# Mutating a minibinder against a Nonomuraea DUF5655 protein

## The starting design

The starting design is a helical minibinder of 94 residues, modelled against a DUF5655 domain-containing protein from Nonomuraea. The target sequence may represent just one domain.

Target: MTDLLTDAPELTPADLIRDAIELMRTTWRVRGDFVIGRLTTSYGFCPMGAISAIAGDVFVSGRPTVRVPLVRHTAAWLVSFHRLPRCREEREKNRSIPRLAYMRVAEWTDTFTEAQDDDLYAALEAAATAWQPSTTKVGATANRKRKS

Starting binder: MSKEFLKLNPKEFRKFLQRELNKDYEEIDKVKDKEEKVKMLLEVADKYEKVINEYFKDRGQEYDEELTKRIVRALIIVYASQKIFPDGNIPFLN

Every structure and effect described here comes from a computer prediction, and real binding may differ.

The binder's helix 4 lies across the site. Its Leu67 and Ile71 rest on the target helix carrying Glu22 and Leu23, and its Arg70 forms a salt bridge with target Asp19. Further along, binder Ala74, Leu75 and Val78 meet a hydrophobic surface that includes target Val35, Tyr43, Phe45, Ala53, Ile54 and Phe59. Binder Ser81 hydrogen-bonds to the backbone of target Phe59.

On one flank, the binder's helix 2 touches the target around Thr26 to Trp28 and Thr40 to Tyr43. On the other, binder Leu42 and Phe92 contact target Leu5.

Each variant is made from the best design so far, called the parent, and compared with it. Residues belong to the binder unless marked as the target's.

## N22L

In this model, N22L appears to leave the binder worse at binding the target. Asn22, in helix 2, sits against target Thr40, whereas the leucine variant has no reliable placement. Leucine is similar in size but cannot hydrogen-bond through its side chain, which may matter beside a loop rich in hydroxyl groups. The starting design remains the parent.

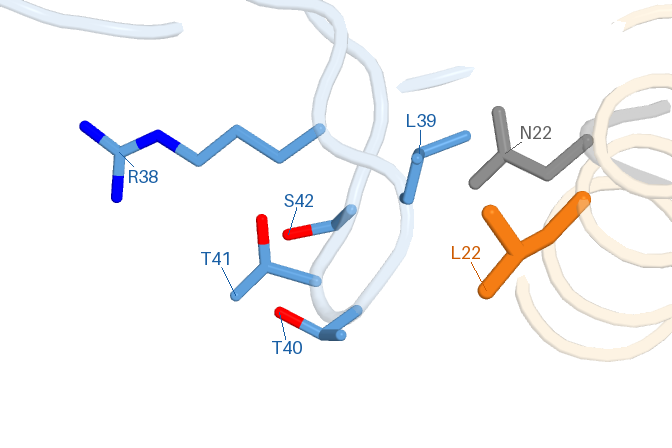
N22L beside target Thr40, Thr41 and Ser42, with the old side chain in gray, the new one in orange and target residues in blue. These views use one predicted model apiece and draw its polar contacts as dashes; the text goes by what most predictions agree on, which may be fewer bonds.

## Q82F

What Q82F does to predicted binding is strengthen it. Gln82, in helix 4, only grazes target Gly37, Ser61 and Gly62. Phenylalanine settles against both glycines and target Val35, although Val78 loses contact with target Phe59. Glycine leaves the backbone exposed, so a flat ring plausibly covers this surface better than a flexible polar chain. This variant becomes the parent.

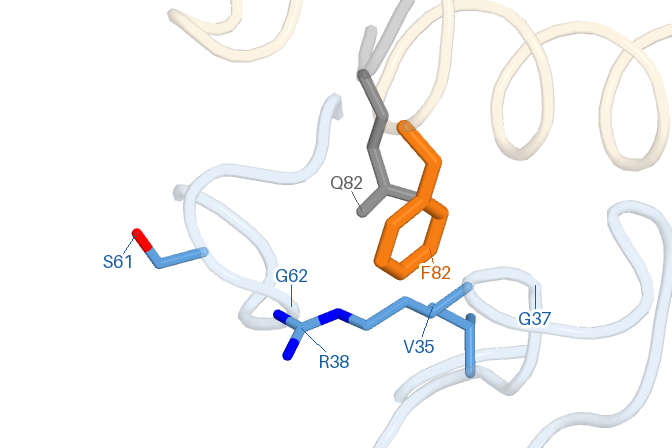
Q82F with target Val35, Gly37, Ser61 and Gly62.

## P86A

On this prediction, P86A would make binding much weaker. Pro86, in the loop after helix 4, merely brushes target Phe59 and Val60, yet with alanine the binder has no dependable pose. Such light contacts do not explain the loss. Proline restricts the backbone and may hold this loop in shape.

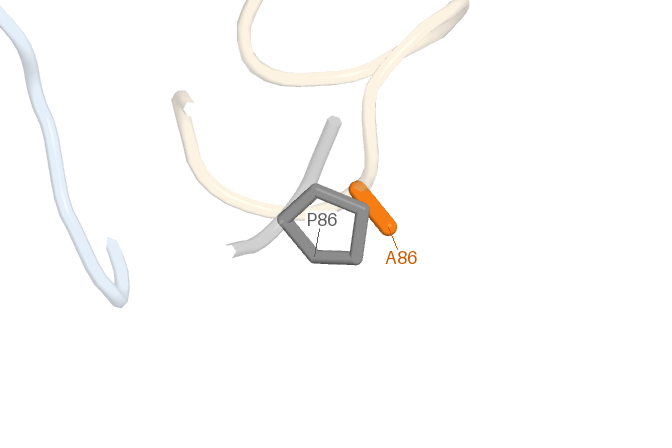
P86A, with no target residue near enough to be drawn.

## N22M

N22M appears to leave the binder worse at binding in the model. In the current parent, Asn22 hydrogen-bonds to target Thr41. Methionine trades that bond for contact with target Leu39, Thr40 and Tyr43, and a salt bridge between Lys69 and target Asp3 also disappears. Both hydrophobic replacements at position 22 fare worse, suggesting that a polar group is worth more here than extra packing. Asn22 stays.

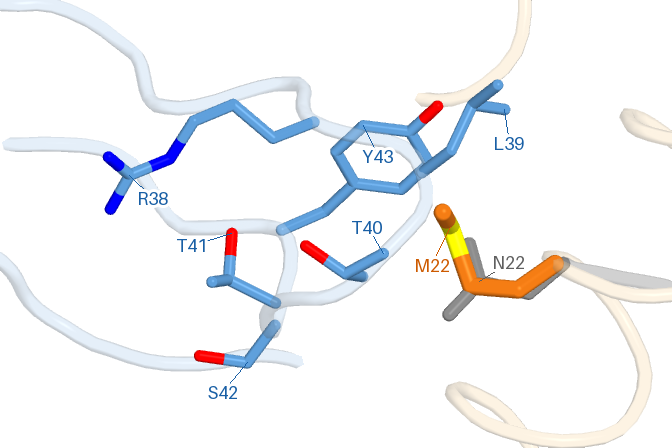
N22M with target Leu39, Thr40, Thr41 and Tyr43.

## L93Y

The computed effect of L93Y is to weaken binding greatly. Leu93, in the terminal loop, has only glancing contact with target Gly56 and Val58, and the tyrosine variant cannot be placed with confidence. The larger ring might disturb how the loop folds, but the contacts leave the cause open.

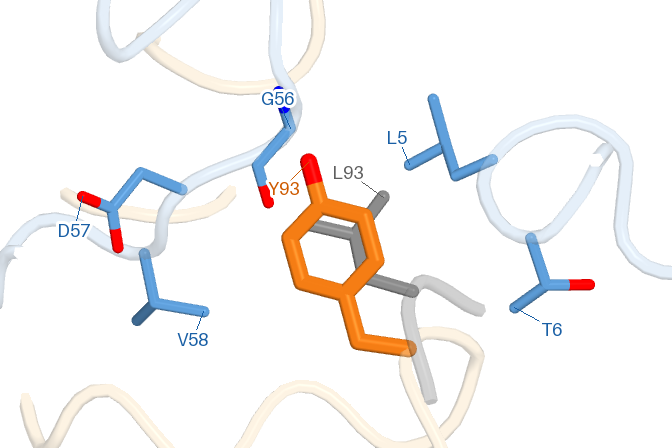
L93Y with target Gly56, Asp57 and Val58.

## F82T+P86W

F82T+P86W would, on this prediction, make binding far weaker, and no convincing complex emerges. Threonine removes the ring that covers target Val35, Gly37 and Gly62, while tryptophan puts bulk in place of the loop proline near target Phe59 and Val60. Either could be responsible, particularly since replacing Pro86 alone is already costly in the model.

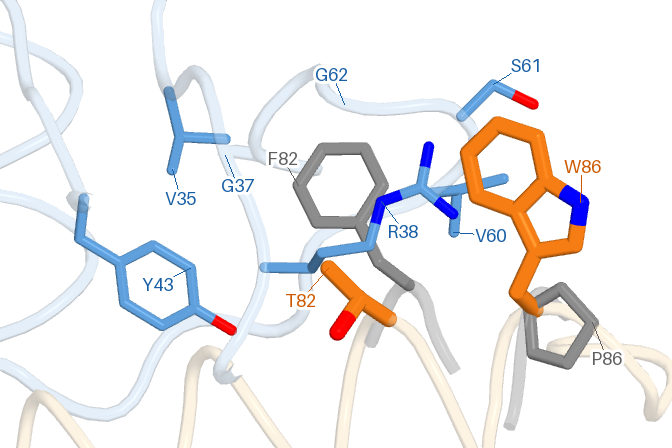
F82T+P86W with target Val35, Gly37, Val60 and Gly62.

## F92L

In this model, F92L seems to make the design a much poorer binder. Phe92, in the terminal loop, lies against target Leu5, and with leucine the binder's position becomes uncertain. Hydrophobicity alone is apparently not enough. The ring's size and shape may be needed to reach the target or to support the loop.

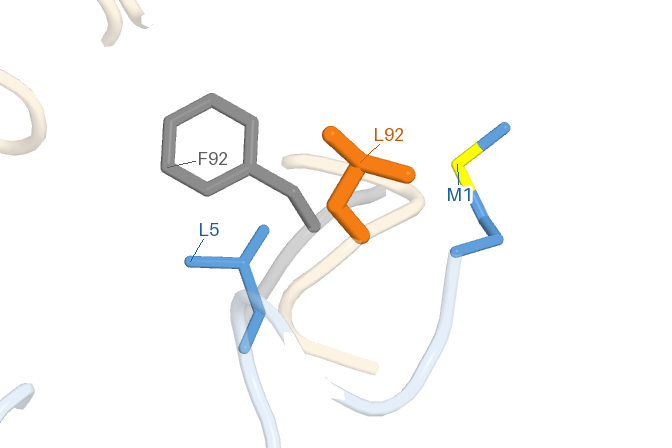
F92L with target Met1 and Leu5.

## I71F+I77P

What I71F+I77P does to expected binding is weaken it sharply, leaving no trustworthy pose. Both positions lie in helix 4, where Ile71 contacts target Leu23 and Ile77 contacts target Gly56 and Phe59. Proline lacks the backbone NH that a helix needs for its hydrogen bonds, making it a natural suspect. Phenylalanine could also fit poorly, and this variant cannot separate the two.

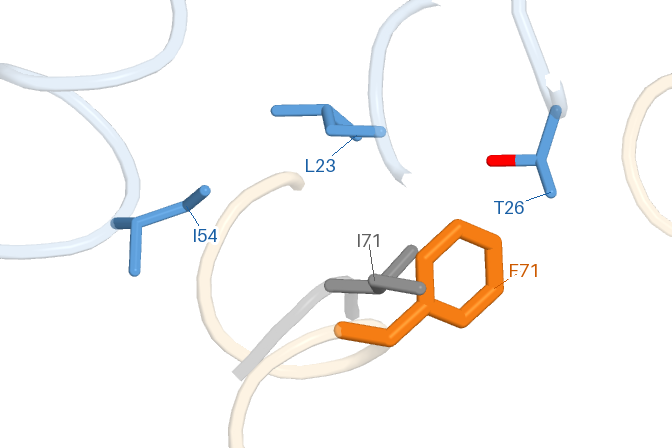
The I71F mutation with target Leu23, Thr26 and Ile54.

## L21N+D29E

By this prediction, L21N+D29E would make binding weaker. Neither helix 2 position has a consistent target contact in the parent, and the new Asn21 and Glu29 only skim target Thr41 and Thr40, respectively. Phe82 gains target Phe59 but loses target Gly37, and Arg14 loses its packing and backbone hydrogen bond with target Thr27. The pair may shift helix 2 while adding little of its own. The parent still carries only Q82F.

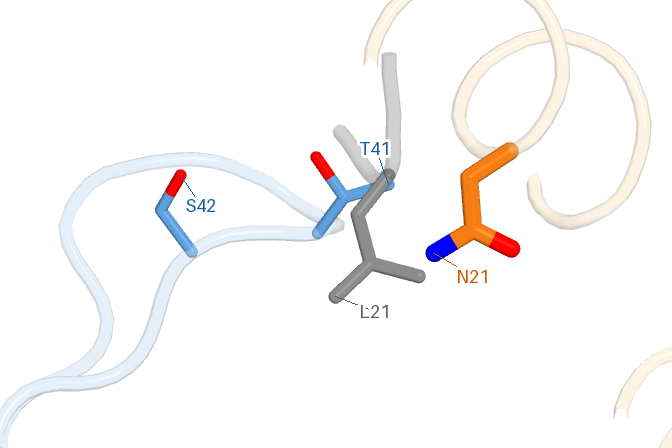
The L21N mutation with target Thr41 and Ser42.

## L42I

L42I appears to leave the modelled binder worse at binding its target. Leu42, in helix 3, rests on target Leu5, while isoleucine makes no lasting contact. The two are isomers, but isoleucine branches closer to the backbone, which probably puts its bulk in the wrong place to meet the target.

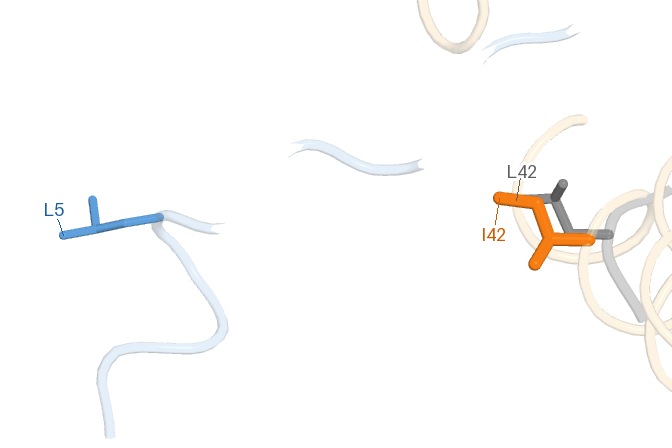
L42I with target Leu5.

## F82I

The predicted effect of F82I on binding is to weaken it. Where the ring lies against target Val35, Gly37 and Gly62, isoleucine just grazes the first two. Asp46 also loses target Met1, and Ile90 loses target Val58. With both glutamine and isoleucine falling short of phenylalanine, this position seems to reward a broad, flat side chain.

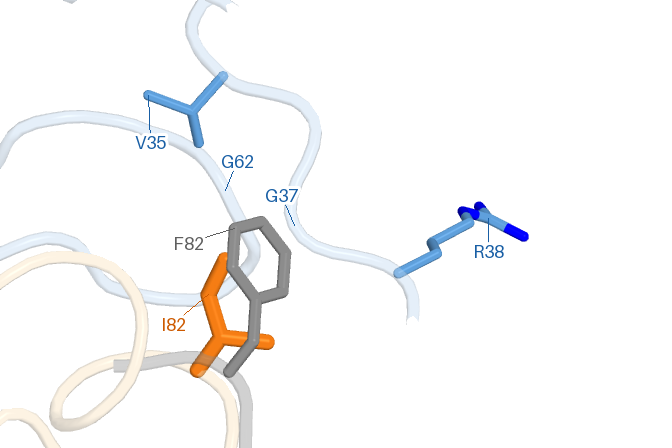
F82I with target Val35, Gly37 and Gly62.

## V78I

On this prediction, V78I would loosen binding. Val78, in helix 4, contacts target Val35 and Phe45. Isoleucine keeps target Phe45 but exchanges target Val35 for Phe59. Meanwhile, Ser81 loses its packing on target Phe59, Phe82 on target Gly37, and Ile90 on target Val58. One extra carbon in a snug site may be enough to displace its neighbours, and Val78 is retained.

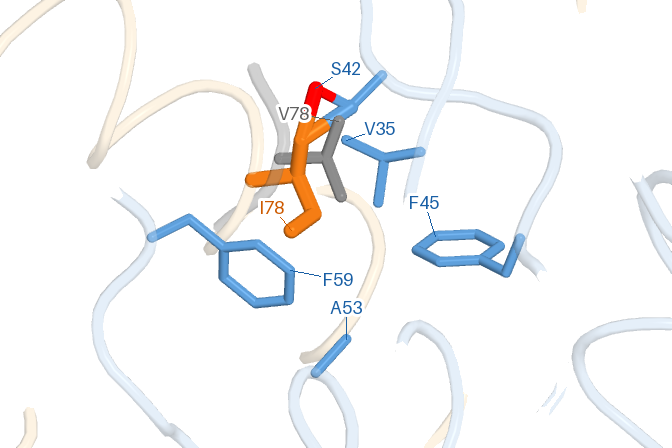
V78I with target Val35, Phe45 and Phe59.

## R73A+A74K

In this model, R73A+A74K appears to leave the binder far worse at binding, with no reliable pose. In helix 4, Arg73 lightly touches several target residues, including Leu4 and Ile54, while Ala74 nestles against target Leu23, Ala53 and Ile54. A long, charged lysine probably suits that hydrophobic spot poorly, though the loss of arginine may contribute too.

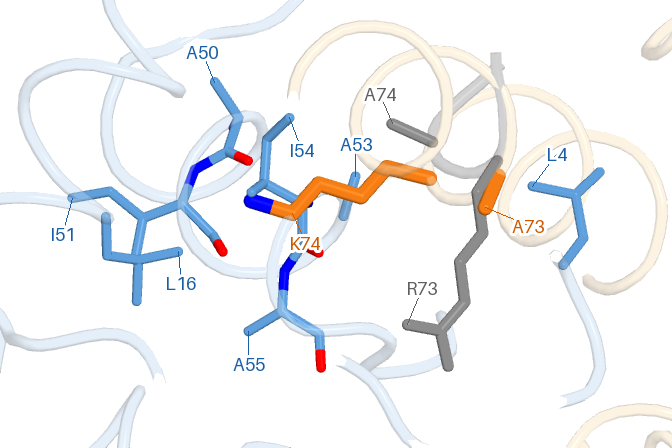
R73A+A74K laid onto the parent's pose, with target Leu4, Ala53 and Ile54.

## K69E+I71L

What K69E+I71L does to predicted binding is reduce it severely, and the complex is no longer well defined. Lys69, in helix 4, forms a salt bridge with target Asp3 and contacts target Leu4, so glutamate could turn attraction into repulsion. Leucine also reshapes the side chain at 71 that meets target Leu23. Their separate effects are unknown.

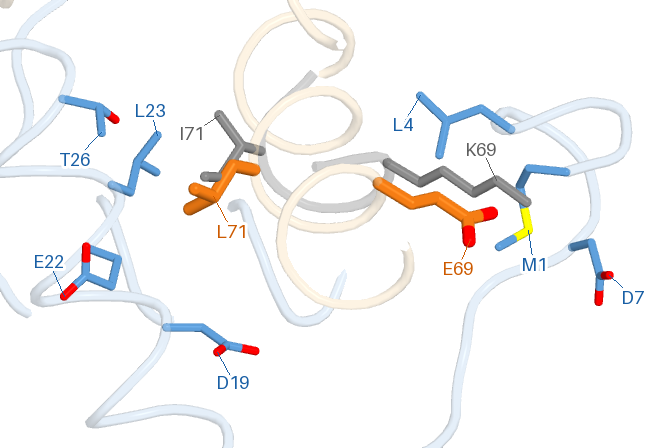
K69E+I71L with target Leu4, Glu22 and Leu23.

## I77A+V78A

I77A+V78A would make binding much weaker on this prediction, again without a credible pose. Ile77 covers target Gly56 and Phe59, and Val78 covers target Val35 and Phe45. Alanine suits a helix, but two small methyl groups probably leave this hydrophobic surface underfilled. Neither mutation can be blamed individually, and the Q82F design remains the parent.

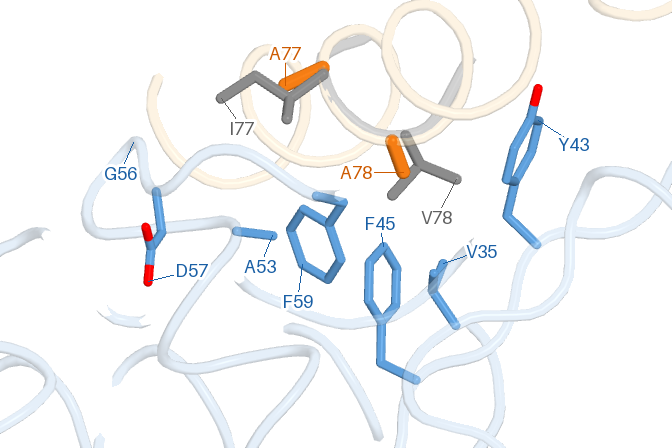
I77A+V78A with target Val35, Phe45, Gly56 and Phe59.

## E49L+S81N

In this model, E49L+S81N appears to make the design a far better binder. Glu49, in helix 3, has no regular target contact, and leucine just reaches target Leu4. Asn81 preserves serine's packing and backbone hydrogen bond with target Phe59. Elsewhere, Leu75 gains target Leu23 and Phe82 gains target Tyr43 and Phe59, while Arg14 lets go of target Thr26 and Thr27.

The local changes are small for so large an effect. Helix 4 may seat better on the hydrophobic surface, but neither mutation can take the credit alone. Both join Q82F in the new parent.

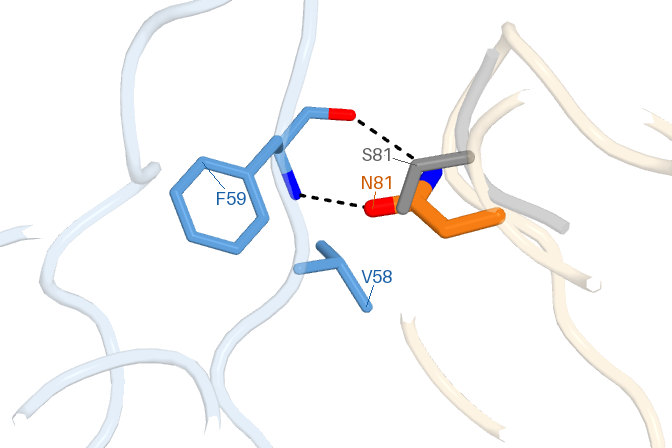
The S81N mutation with target Val58 and Phe59.

## Y25F

The expected effect of Y25F is to strengthen binding greatly. Both rings at this helix 2 position lie against target Thr41, and only the hydroxyl is removed. Elsewhere, Ala45 and Ile76 gain contact with target Leu5, while Ile90 loses target Val58. Removing a poorly accommodated hydroxyl might let the helices settle differently, but the unchanged local contact does not explain the gain. This variant becomes the parent.

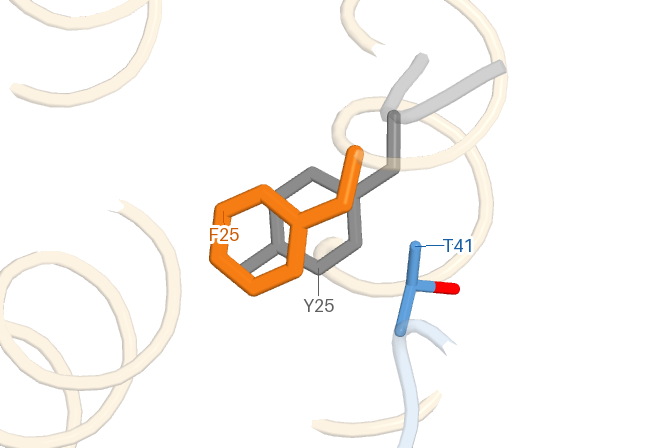
Y25F with target Thr41.

## The final design

The best design carries Y25F+E49L+S81N+Q82F. It is predicted to bind far better than the starting design, and its interface is modelled with confidence.

Final binder: MSKEFLKLNPKEFRKFLQRELNKDFEEIDKVKDKEEKVKMLLEVADKYLKVINEYFKDRGQEYDEELTKRIVRALIIVYANFKIFPDGNIPFLN

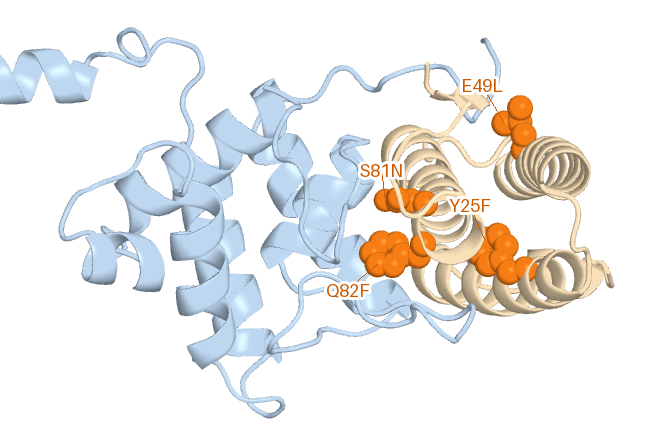
The final complex, with the target in pale blue, the binder in pale orange and side chains that differ from the start as orange spheres.

## What this target wants from a binder

The predictions favor a helix with closely fitted hydrophobic side chains. In the final model, Ile71, Ala74, Leu75 and Val78 cover target Leu23, Tyr43, Phe45, Ala53 and Ile54. Valine is preferred to isoleucine at 78, and position 82 does best with a flat aromatic ring over target Val35, Tyr43 and Phe59. On the flank, Lys69, Val72 and Arg73 meet target Leu4, while Ala45, Ile76 and the ring of Phe92 gather around target Leu5.

Polar groups appear most useful where they have partners: Asn22 with target Thr41, Arg70 with target Asp19, and Asn81 with the backbone of target Phe59. Phenylalanine is favored over tyrosine at 25, whereas Leu49 and Asn81 are supported only as a pair.

The predictions argue against leucine or methionine at 22, isoleucine at 42, and the replacements tried at Pro86, Phe92 and Leu93, even where the loop hardly touches the target. Paired mutations also suggest, less directly, avoiding proline within helix 4, a long charged side chain at 74, an acidic one at 69, and shrinking 77 and 78 together.